# A nanobody against a halobacterial GNAT acetyltransferase

Target, a GNAT-family acetyltransferase from Halobacteria: MVETSKSVSDERNNVELDLRPARYDDALAVRSLLDAAVLAVDGVEDRIRAGDVLVATADDRIVGVVVLDSRADLTRIVGIAVRRRRRASGIGTALVEAASQRGTLTAEFNERVRPFYESLGFKIEPADDPDRCRGVLGRT

Starting nanobody: QVQLQESGGGLVQPGGSLRLSCAASGSISSYYWVGWYRQPPGKQREWVATIDSDDYAAYADSVKGRFAISRDNAKNTVYLQMNDLKPEDTAVYYCNAFRIRSASWGQGTQVTVSS

The two are predicted to dock like this:
Amino acid sequence: MVETSKSVSDERNNVELDLRPARYDDALAVRSLLDAAVLAVDGVEDRIRAGDVLVATADDRIVGVVVLDSRADLTRIVGIAVRRRRRASGIGTALVEAASQRGTLTAEFNERVRPFYESLGFKIEPADDPDRCRGVLGRT
Amino acid sequence: QVQLQESGGGLVQPGGSLRLSCAASGSISSYYWVGWYRQPPGKQREWVATIDSDDYAAYADSVKGRFAISRDNAKNTVYLQMNDLKPEDTAVYYCNAFRIRSASWGQGTQVTVSS
């Protein structure tokens, strides 16, 4: 969208980005981001407690979130949300790189978002559902 | 990019304690976090604990209440105090320092919990 692109470029890319695990005090902001992205993620507070939520901050505001499930054999991405005006600024890429420190990442997603995952180096594998894709990052 | 070296691993009985150290070749204060990961026999590497630049610590559920991460920025060293050790804690433990496109990993130290 041309409007979204103009807004992002006007904010200048000088803003220092930080990444960290989410804390209990982040729960409202994390839920707000997930809701704005229309992602139904249950148990946000429990996932924060488990260390399964990573956030990106700019000027001490949460601008992105990735939710993980680390109880599986591999680390699964449950959802990624980036503030709408911050999309295309590399925040999603940074969150995935931060999550990849946990080991091999998996994700299942709609075909429409496949280019995002491919651009990050995920290898696409067949999923059980033909309308879904499964991606894997970090398998050697 | 800093170089990391773990130490403090060994053989310990269940219920015992070990303290792992991770010495960095330079300042770790510019990294988003420093953390510990482990690779159990025949399994993938898994996250154990991180300490971020504000000294906020986060832990995997399996180690909460038993492990404590800390760091000493003056010595460029990160510690993992492991108490009440169980056989399932047996793994190679790796130190990690993370910054975008500049992650560092140590070579690992073996921890074996066995009667």

The site combines a target strand (D18 to P21), the adjoining loop residue R23 and a helix running through A94 to R102. The nanobody lays Y32 and W33 of CDR1 along the strand, gathers D52, D54 and Y56 of CDR2 around target R23, and rests CDR3 on the helix. Numbering is sequential along each chain and follows no antibody scheme.

All structures and binding effects here come from computation, not measurement. Each variant makes one or more swaps in the baseline, the best nanobody so far.

## CDR2 and its surroundings

Problem: Is the D52W+F98N variant going to bind the target worse?

Solution: Yes, it is predicted to bind far worse. In the baseline, D52 forms a salt bridge with target R23, and F98 lies against target E97, A98 and Q101. The variant cannot be placed reliably. Losing either the charge pair or the aromatic surface could be responsible.

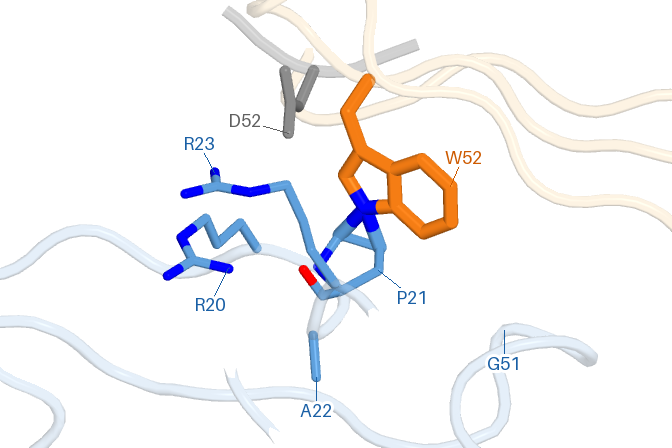
D52W near target R20, P21 and R23, with the old side chain gray, the new one orange and target residues blue. Throughout, dashed lines are the polar contacts of just the one model drawn; a bond that most other predictions lack is treated as absent in the text.

Problem: Would you keep the Y59E variant or drop it?

Solution: Either way; predicted binding hardly shifts. Y59 in CDR2 only grazes target R49, A50 and G51, and glutamate only grazes R49, so little seems at stake. The baseline retains Y59.

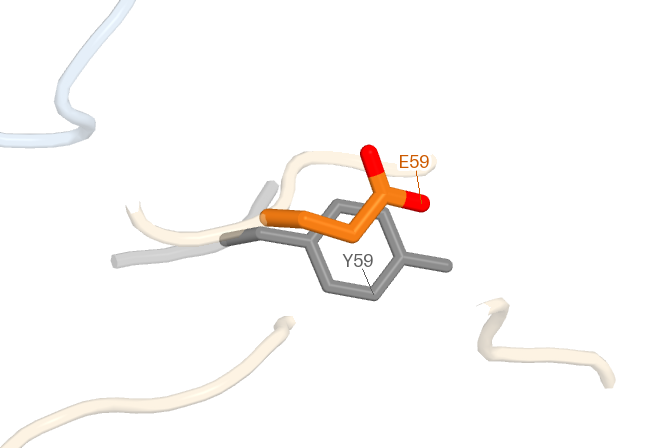
Y59E, with no target residue near enough to be drawn.

Problem: Is D52W+Y56Q likely to make the binder stickier toward the target?

Solution: No, it is expected to be far less sticky. Both original residues hold target R23, D52 through charge and Y56 through packing. No dependable binding arrangement emerges, plausibly because the arginine loses two partners at once.

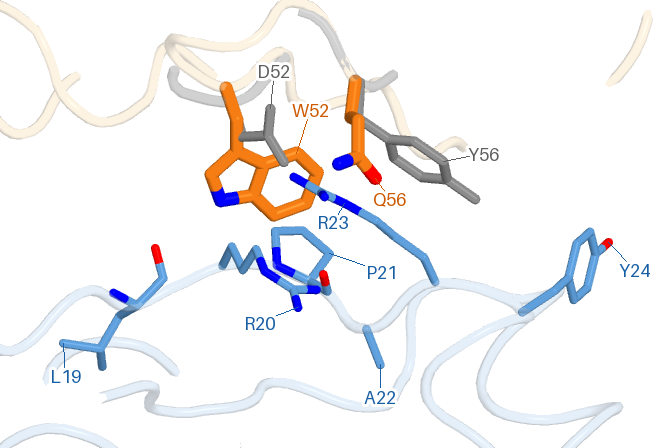
D52W+Y56Q laid onto the baseline's pose, near target P21, R23 and Y24.

## CDR1 and CDR2 along the target strand and loop

Problem: How is binding affected by W33F?

Solution: Positively, in the prediction. W33 touches target R20, P21, A98 and Q101, whereas the smaller phenylalanine settles against target L19 and A98. Binder T50 also gains contact with target P21. A compact, nonpolar ring may fit better between strand and helix. W33F joins the baseline.

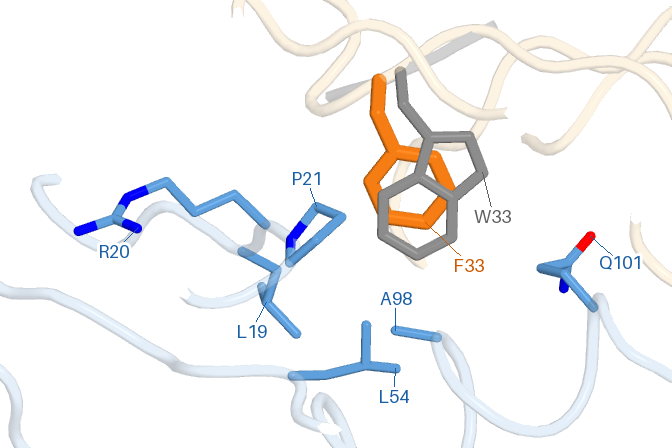
W33F among target L19, R20, P21, A98 and Q101.

Problem: Is binding lost with Y56S+R99H?

Solution: Yes, predicted binding declines sharply, and the model finds no convincing placement. Y56 leans on target R23, while R99 in CDR3 has no lasting target contact. Trading the ring for a small serine is the likelier cause, though the swaps are not separated.

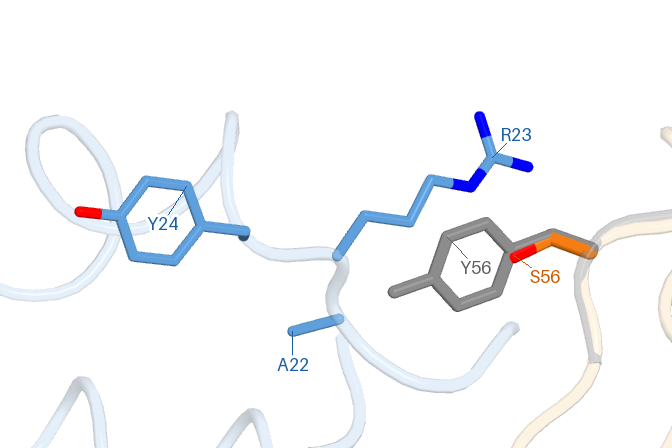
Y56S laid onto the baseline's pose, beside target A22, R23 and Y24.

Problem: Determine whether binding rises after A58M.

Solution: No, computed binding falls. A58 in CDR2 sits against target P21, while methionine reaches target Y24 and I48 instead. Binder F33 and Q44 gain contacts, but Y37 leaves target Q101 and K64 loses its hydrogen bond to the backbone of target R49. The long side chain may nudge the framework out of position.

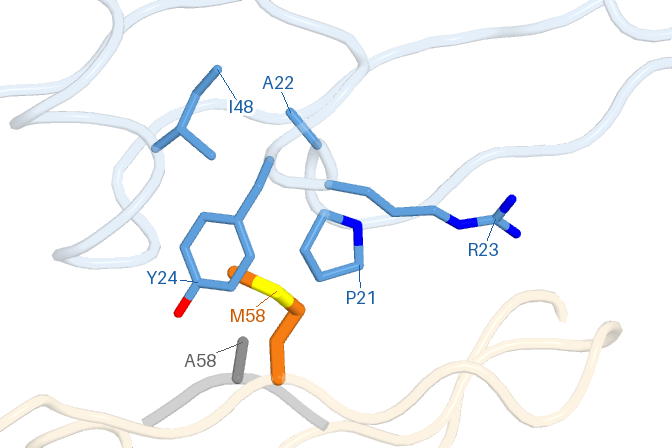
A58M near target P21, Y24 and I48.

Problem: Is the D54Q+Y56Q variant going to bind the target worse?

Solution: Yes, far worse, by prediction. Both positions still meet target R23, but the salt bridge at 54 becomes a hydrogen bond, and a flexible amide replaces the ring at 56. Glutamine probably covers arginine's flat charged group less well than a ring does, although this pair cannot assign the blame.

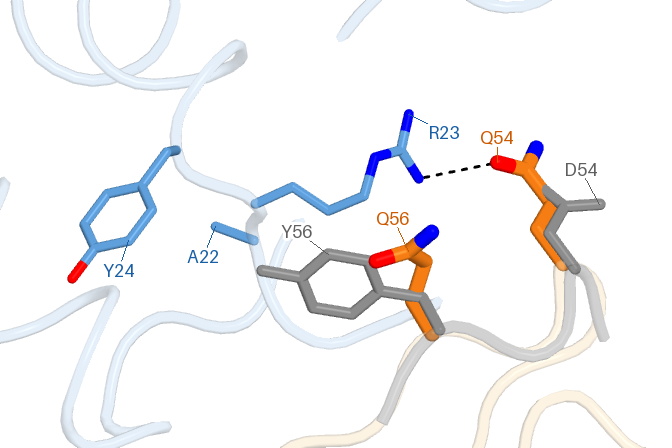
D54Q+Y56Q beside target A22, R23 and Y24.

Problem: Would you keep the D52R+D54R variant or drop it?

Solution: Drop it; modelled binding suffers badly. Both aspartates form salt bridges with target R23, and D52 also touches target R20. Two arginines would bring positive charge to an already positive patch, which probably explains why no trustworthy complex emerges.

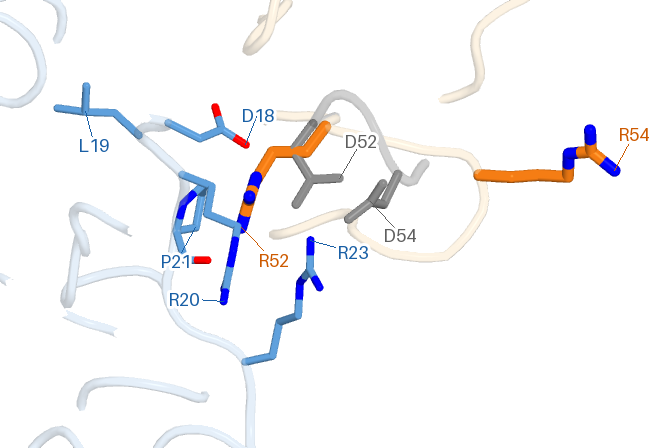
D52R+D54R laid onto the baseline's pose, near target D18, R20 and R23.

## CDR3 and the edges of the site

Problem: Is I100P+A103P likely to make the binder stickier toward the target?

Solution: Yes, it is predicted to be stickier. Position 100 keeps its contact with target A94 but gives up E97, while position 103 goes from brushing target Q101 to resting on it. Binder R45 gains a hydrogen bond to that glutamine's backbone, and W105 also bonds to the residue. Proline restricts backbone motion and may hold CDR3 in a suitable shape. Both swaps join the baseline, their separate contributions unknown.

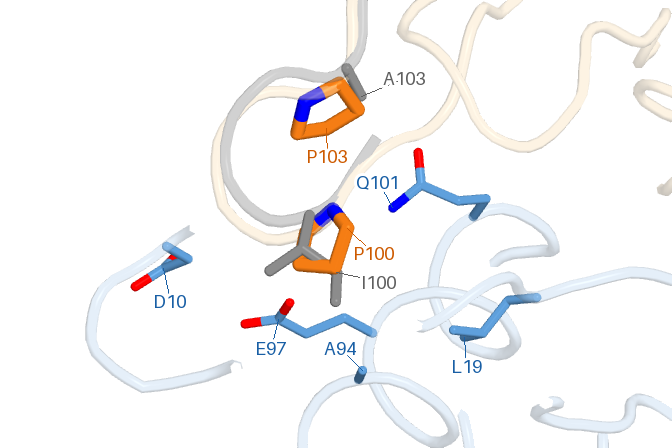
I100P+A103P beside target A94, E97 and Q101.

Problem: How is binding affected by S29T?

Solution: It isn't, really, according to the prediction. Neither serine nor threonine at this CDR1 position holds a steady contact with the target, so the extra methyl group seems immaterial. S29 stays.

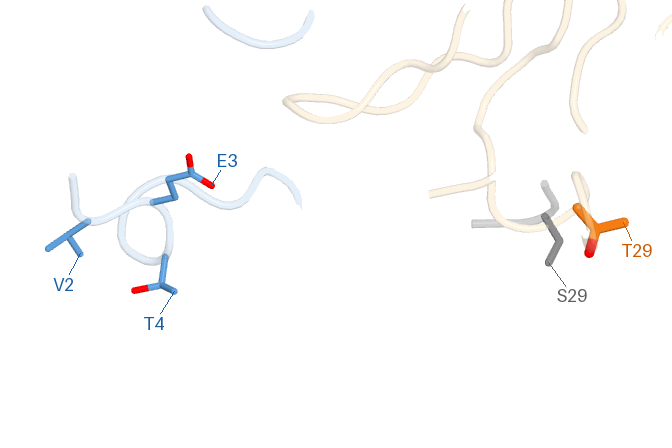
S29T with target V2, E3 and T4.

Problem: Is binding lost with D54L?

Solution: No, predicted binding is preserved. Leucine gives up the salt bridge to target R23 and finds no lasting contact of its own. The bridge appears dispensable, perhaps because binder D52 and Y56 suffice, which casts more suspicion on Y56Q in the earlier D54Q+Y56Q variant. The baseline keeps D54.

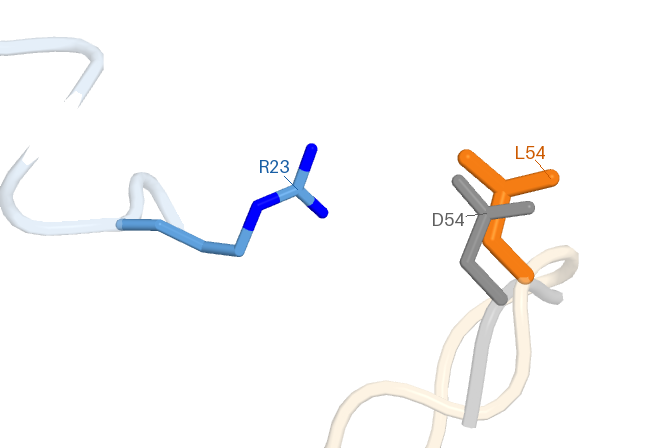
D54L beside target R23.

Problem: Determine whether binding rises after F98K+R101W.

Solution: No, computed binding falls steeply, leaving the binder's placement uncertain. F98 covers target E97, A98 and Q101, and the backbone of binder R101 hydrogen-bonds to target E97. Tryptophan could in principle keep a backbone bond, so putting a charge in place of the ring is the more obvious suspect, though unproven.

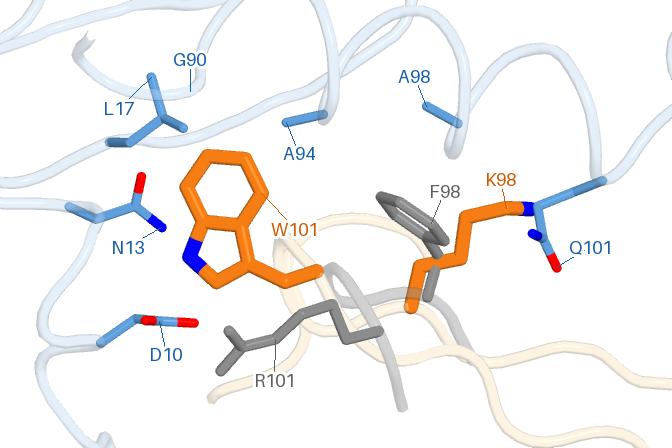
F98K+R101W laid onto the baseline's pose, near target A94, A98 and Q101.

Problem: Is the F98Y variant going to bind the target worse?

Solution: Yes, it is predicted to bind far worse. Tyrosine keeps the packing against target E97, A98 and Q101 and adds a hydrogen bond to E97. Elsewhere, binder W47 gains target A50 and F33 loses target L19. These contacts do not explain so large a drop, but the hydroxyl may be costly to bury in a snug space.

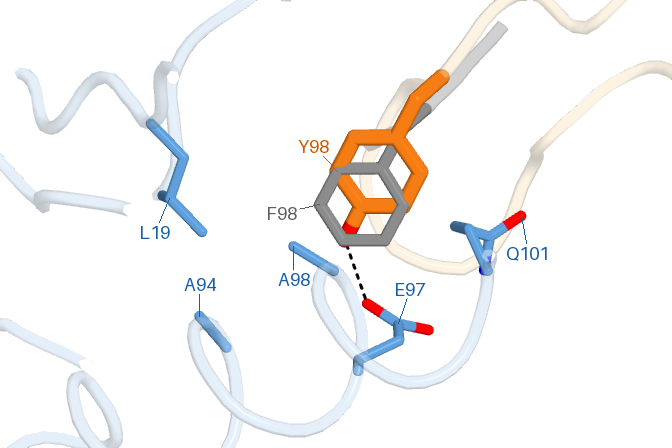
F98Y among target L19, E97, A98 and Q101.

## CDR1 and CDR2 around target D18, P21 and R23

Problem: Would you keep the S30R+Y56N variant or drop it?

Solution: Drop it; predicted binding suffers. S30 in CDR1 only skims target K6, and arginine there finds no steady partner. N56 still touches target R23 but offers less surface than tyrosine. That fits a preference for a ring at 56, though S30R may contribute.

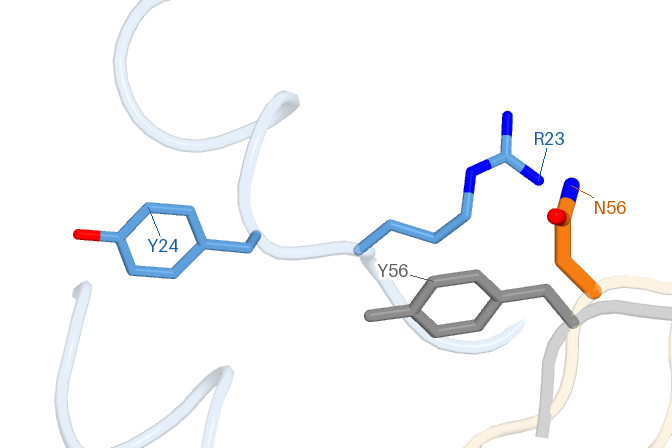
Y56N beside target R23 and Y24.

Problem: Is S53E likely to make the binder stickier toward the target?

Solution: No, it is expected to be less sticky. S53 in CDR2 hydrogen-bonds to target D18. Glutamate reaches target K6 but replaces that bond with a negative charge close to D18, and the repulsion probably outweighs the new contact.

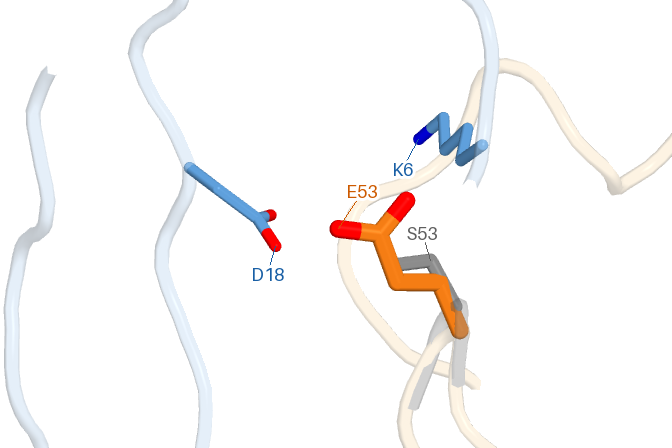
S53E with target K6 and D18.

Problem: How is binding affected by F33L+Y56R?

Solution: Negatively, in the model. In this baseline F33 touches target L19, R20 and A98, and leucine trades A98 for P21. R56 still lies against target R23, now pairing like charges. Binder Y32 loses target D18, while Q44 gains target L74. Repulsion, the lost helix contact or both could account for the decline.

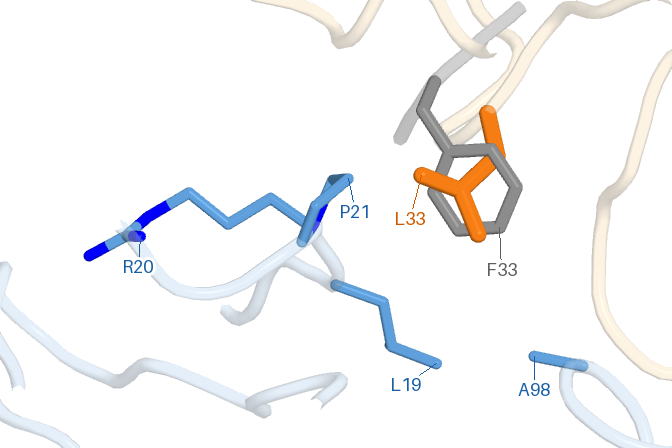
F33L among target L19, R20, P21 and A98.

Problem: Is binding lost with S53K+A58V?

Solution: No, the prediction shows a gain. Lysine gives up serine's hydrogen bond and only brushes target D18, though its charge should suit that acidic neighbour. Valine keeps alanine's contact with target P21 and adds G51, while binder D61 loses target A50. Valine may fill a space that methionine overruns, but neither swap is tested alone. Both join the baseline.

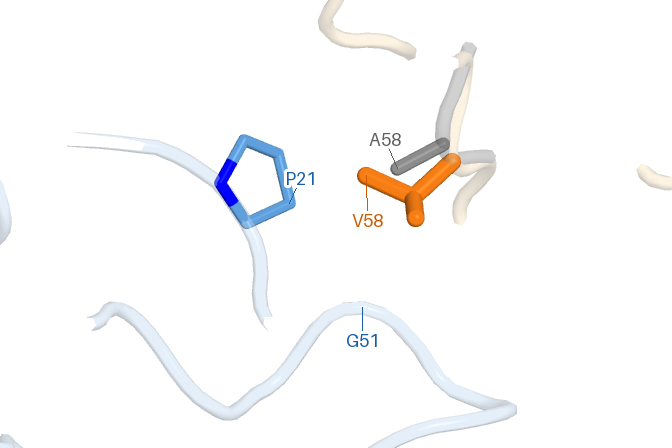
A58V with target P21 and G51.

Problem: Determine whether binding rises after Y56F.

Solution: No, computed binding stays about flat. Phenylalanine keeps the contact with target R23 and also touches P21, suggesting that the ring matters more than the hydroxyl. Y56 stays.

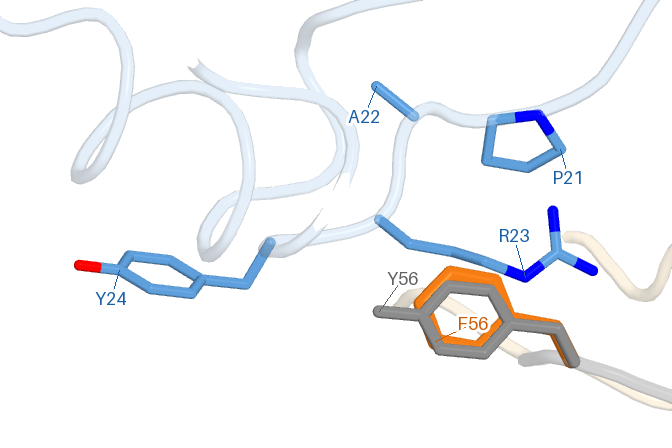
Y56F beside target P21, R23 and Y24.

## The whole interface

The best design carries W33F+S53K+A58V+I100P+A103P. It is predicted to bind far better than the starting nanobody, with a confidently modelled interface.

Final nanobody: QVQLQESGGGLVQPGGSLRLSCAASGSISSYYFVGWYRQPPGKQREWVATIDKDDYAVYADSVKGRFAISRDNAKNTVYLQMNDLKPEDTAVYYCNAFRPRSPSWGQGTQVTVSS

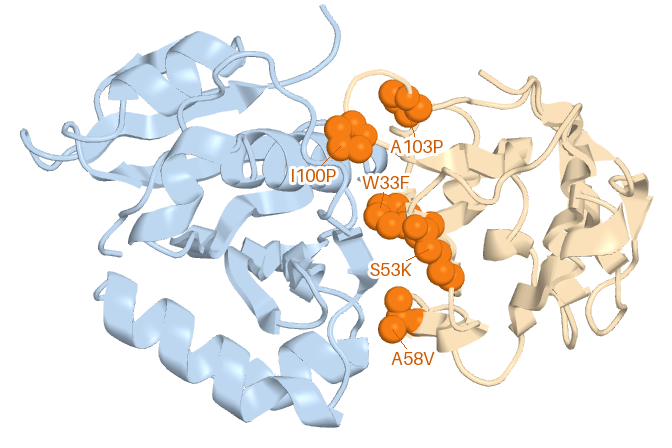
The final complex, with the target pale blue, the binder pale orange and the side chains that differ from the start as orange spheres.

Across the target's strand and helix, the predictions favor plain aromatic rings: binder F33 against target L19 and A98, and F98 against target E97, A98 and Q101. They also favor the proline pair at 100 and 103, with binder Y37, R45, N96 and W105 helping to surround target Q101.

At target R23, they favor a tyrosine or phenylalanine at 56 and, apparently, an acidic residue at 52, although the ring and the acid are only ever removed in double swaps. The charge at 54 appears optional. Beside target P21, a small hydrophobic residue suits position 58, with valine favored in combination with K53.

The predictions argue against a hydroxyl on the ring at 98, a long side chain at 58, negative charge beside target D18 and positive charge beside target R23.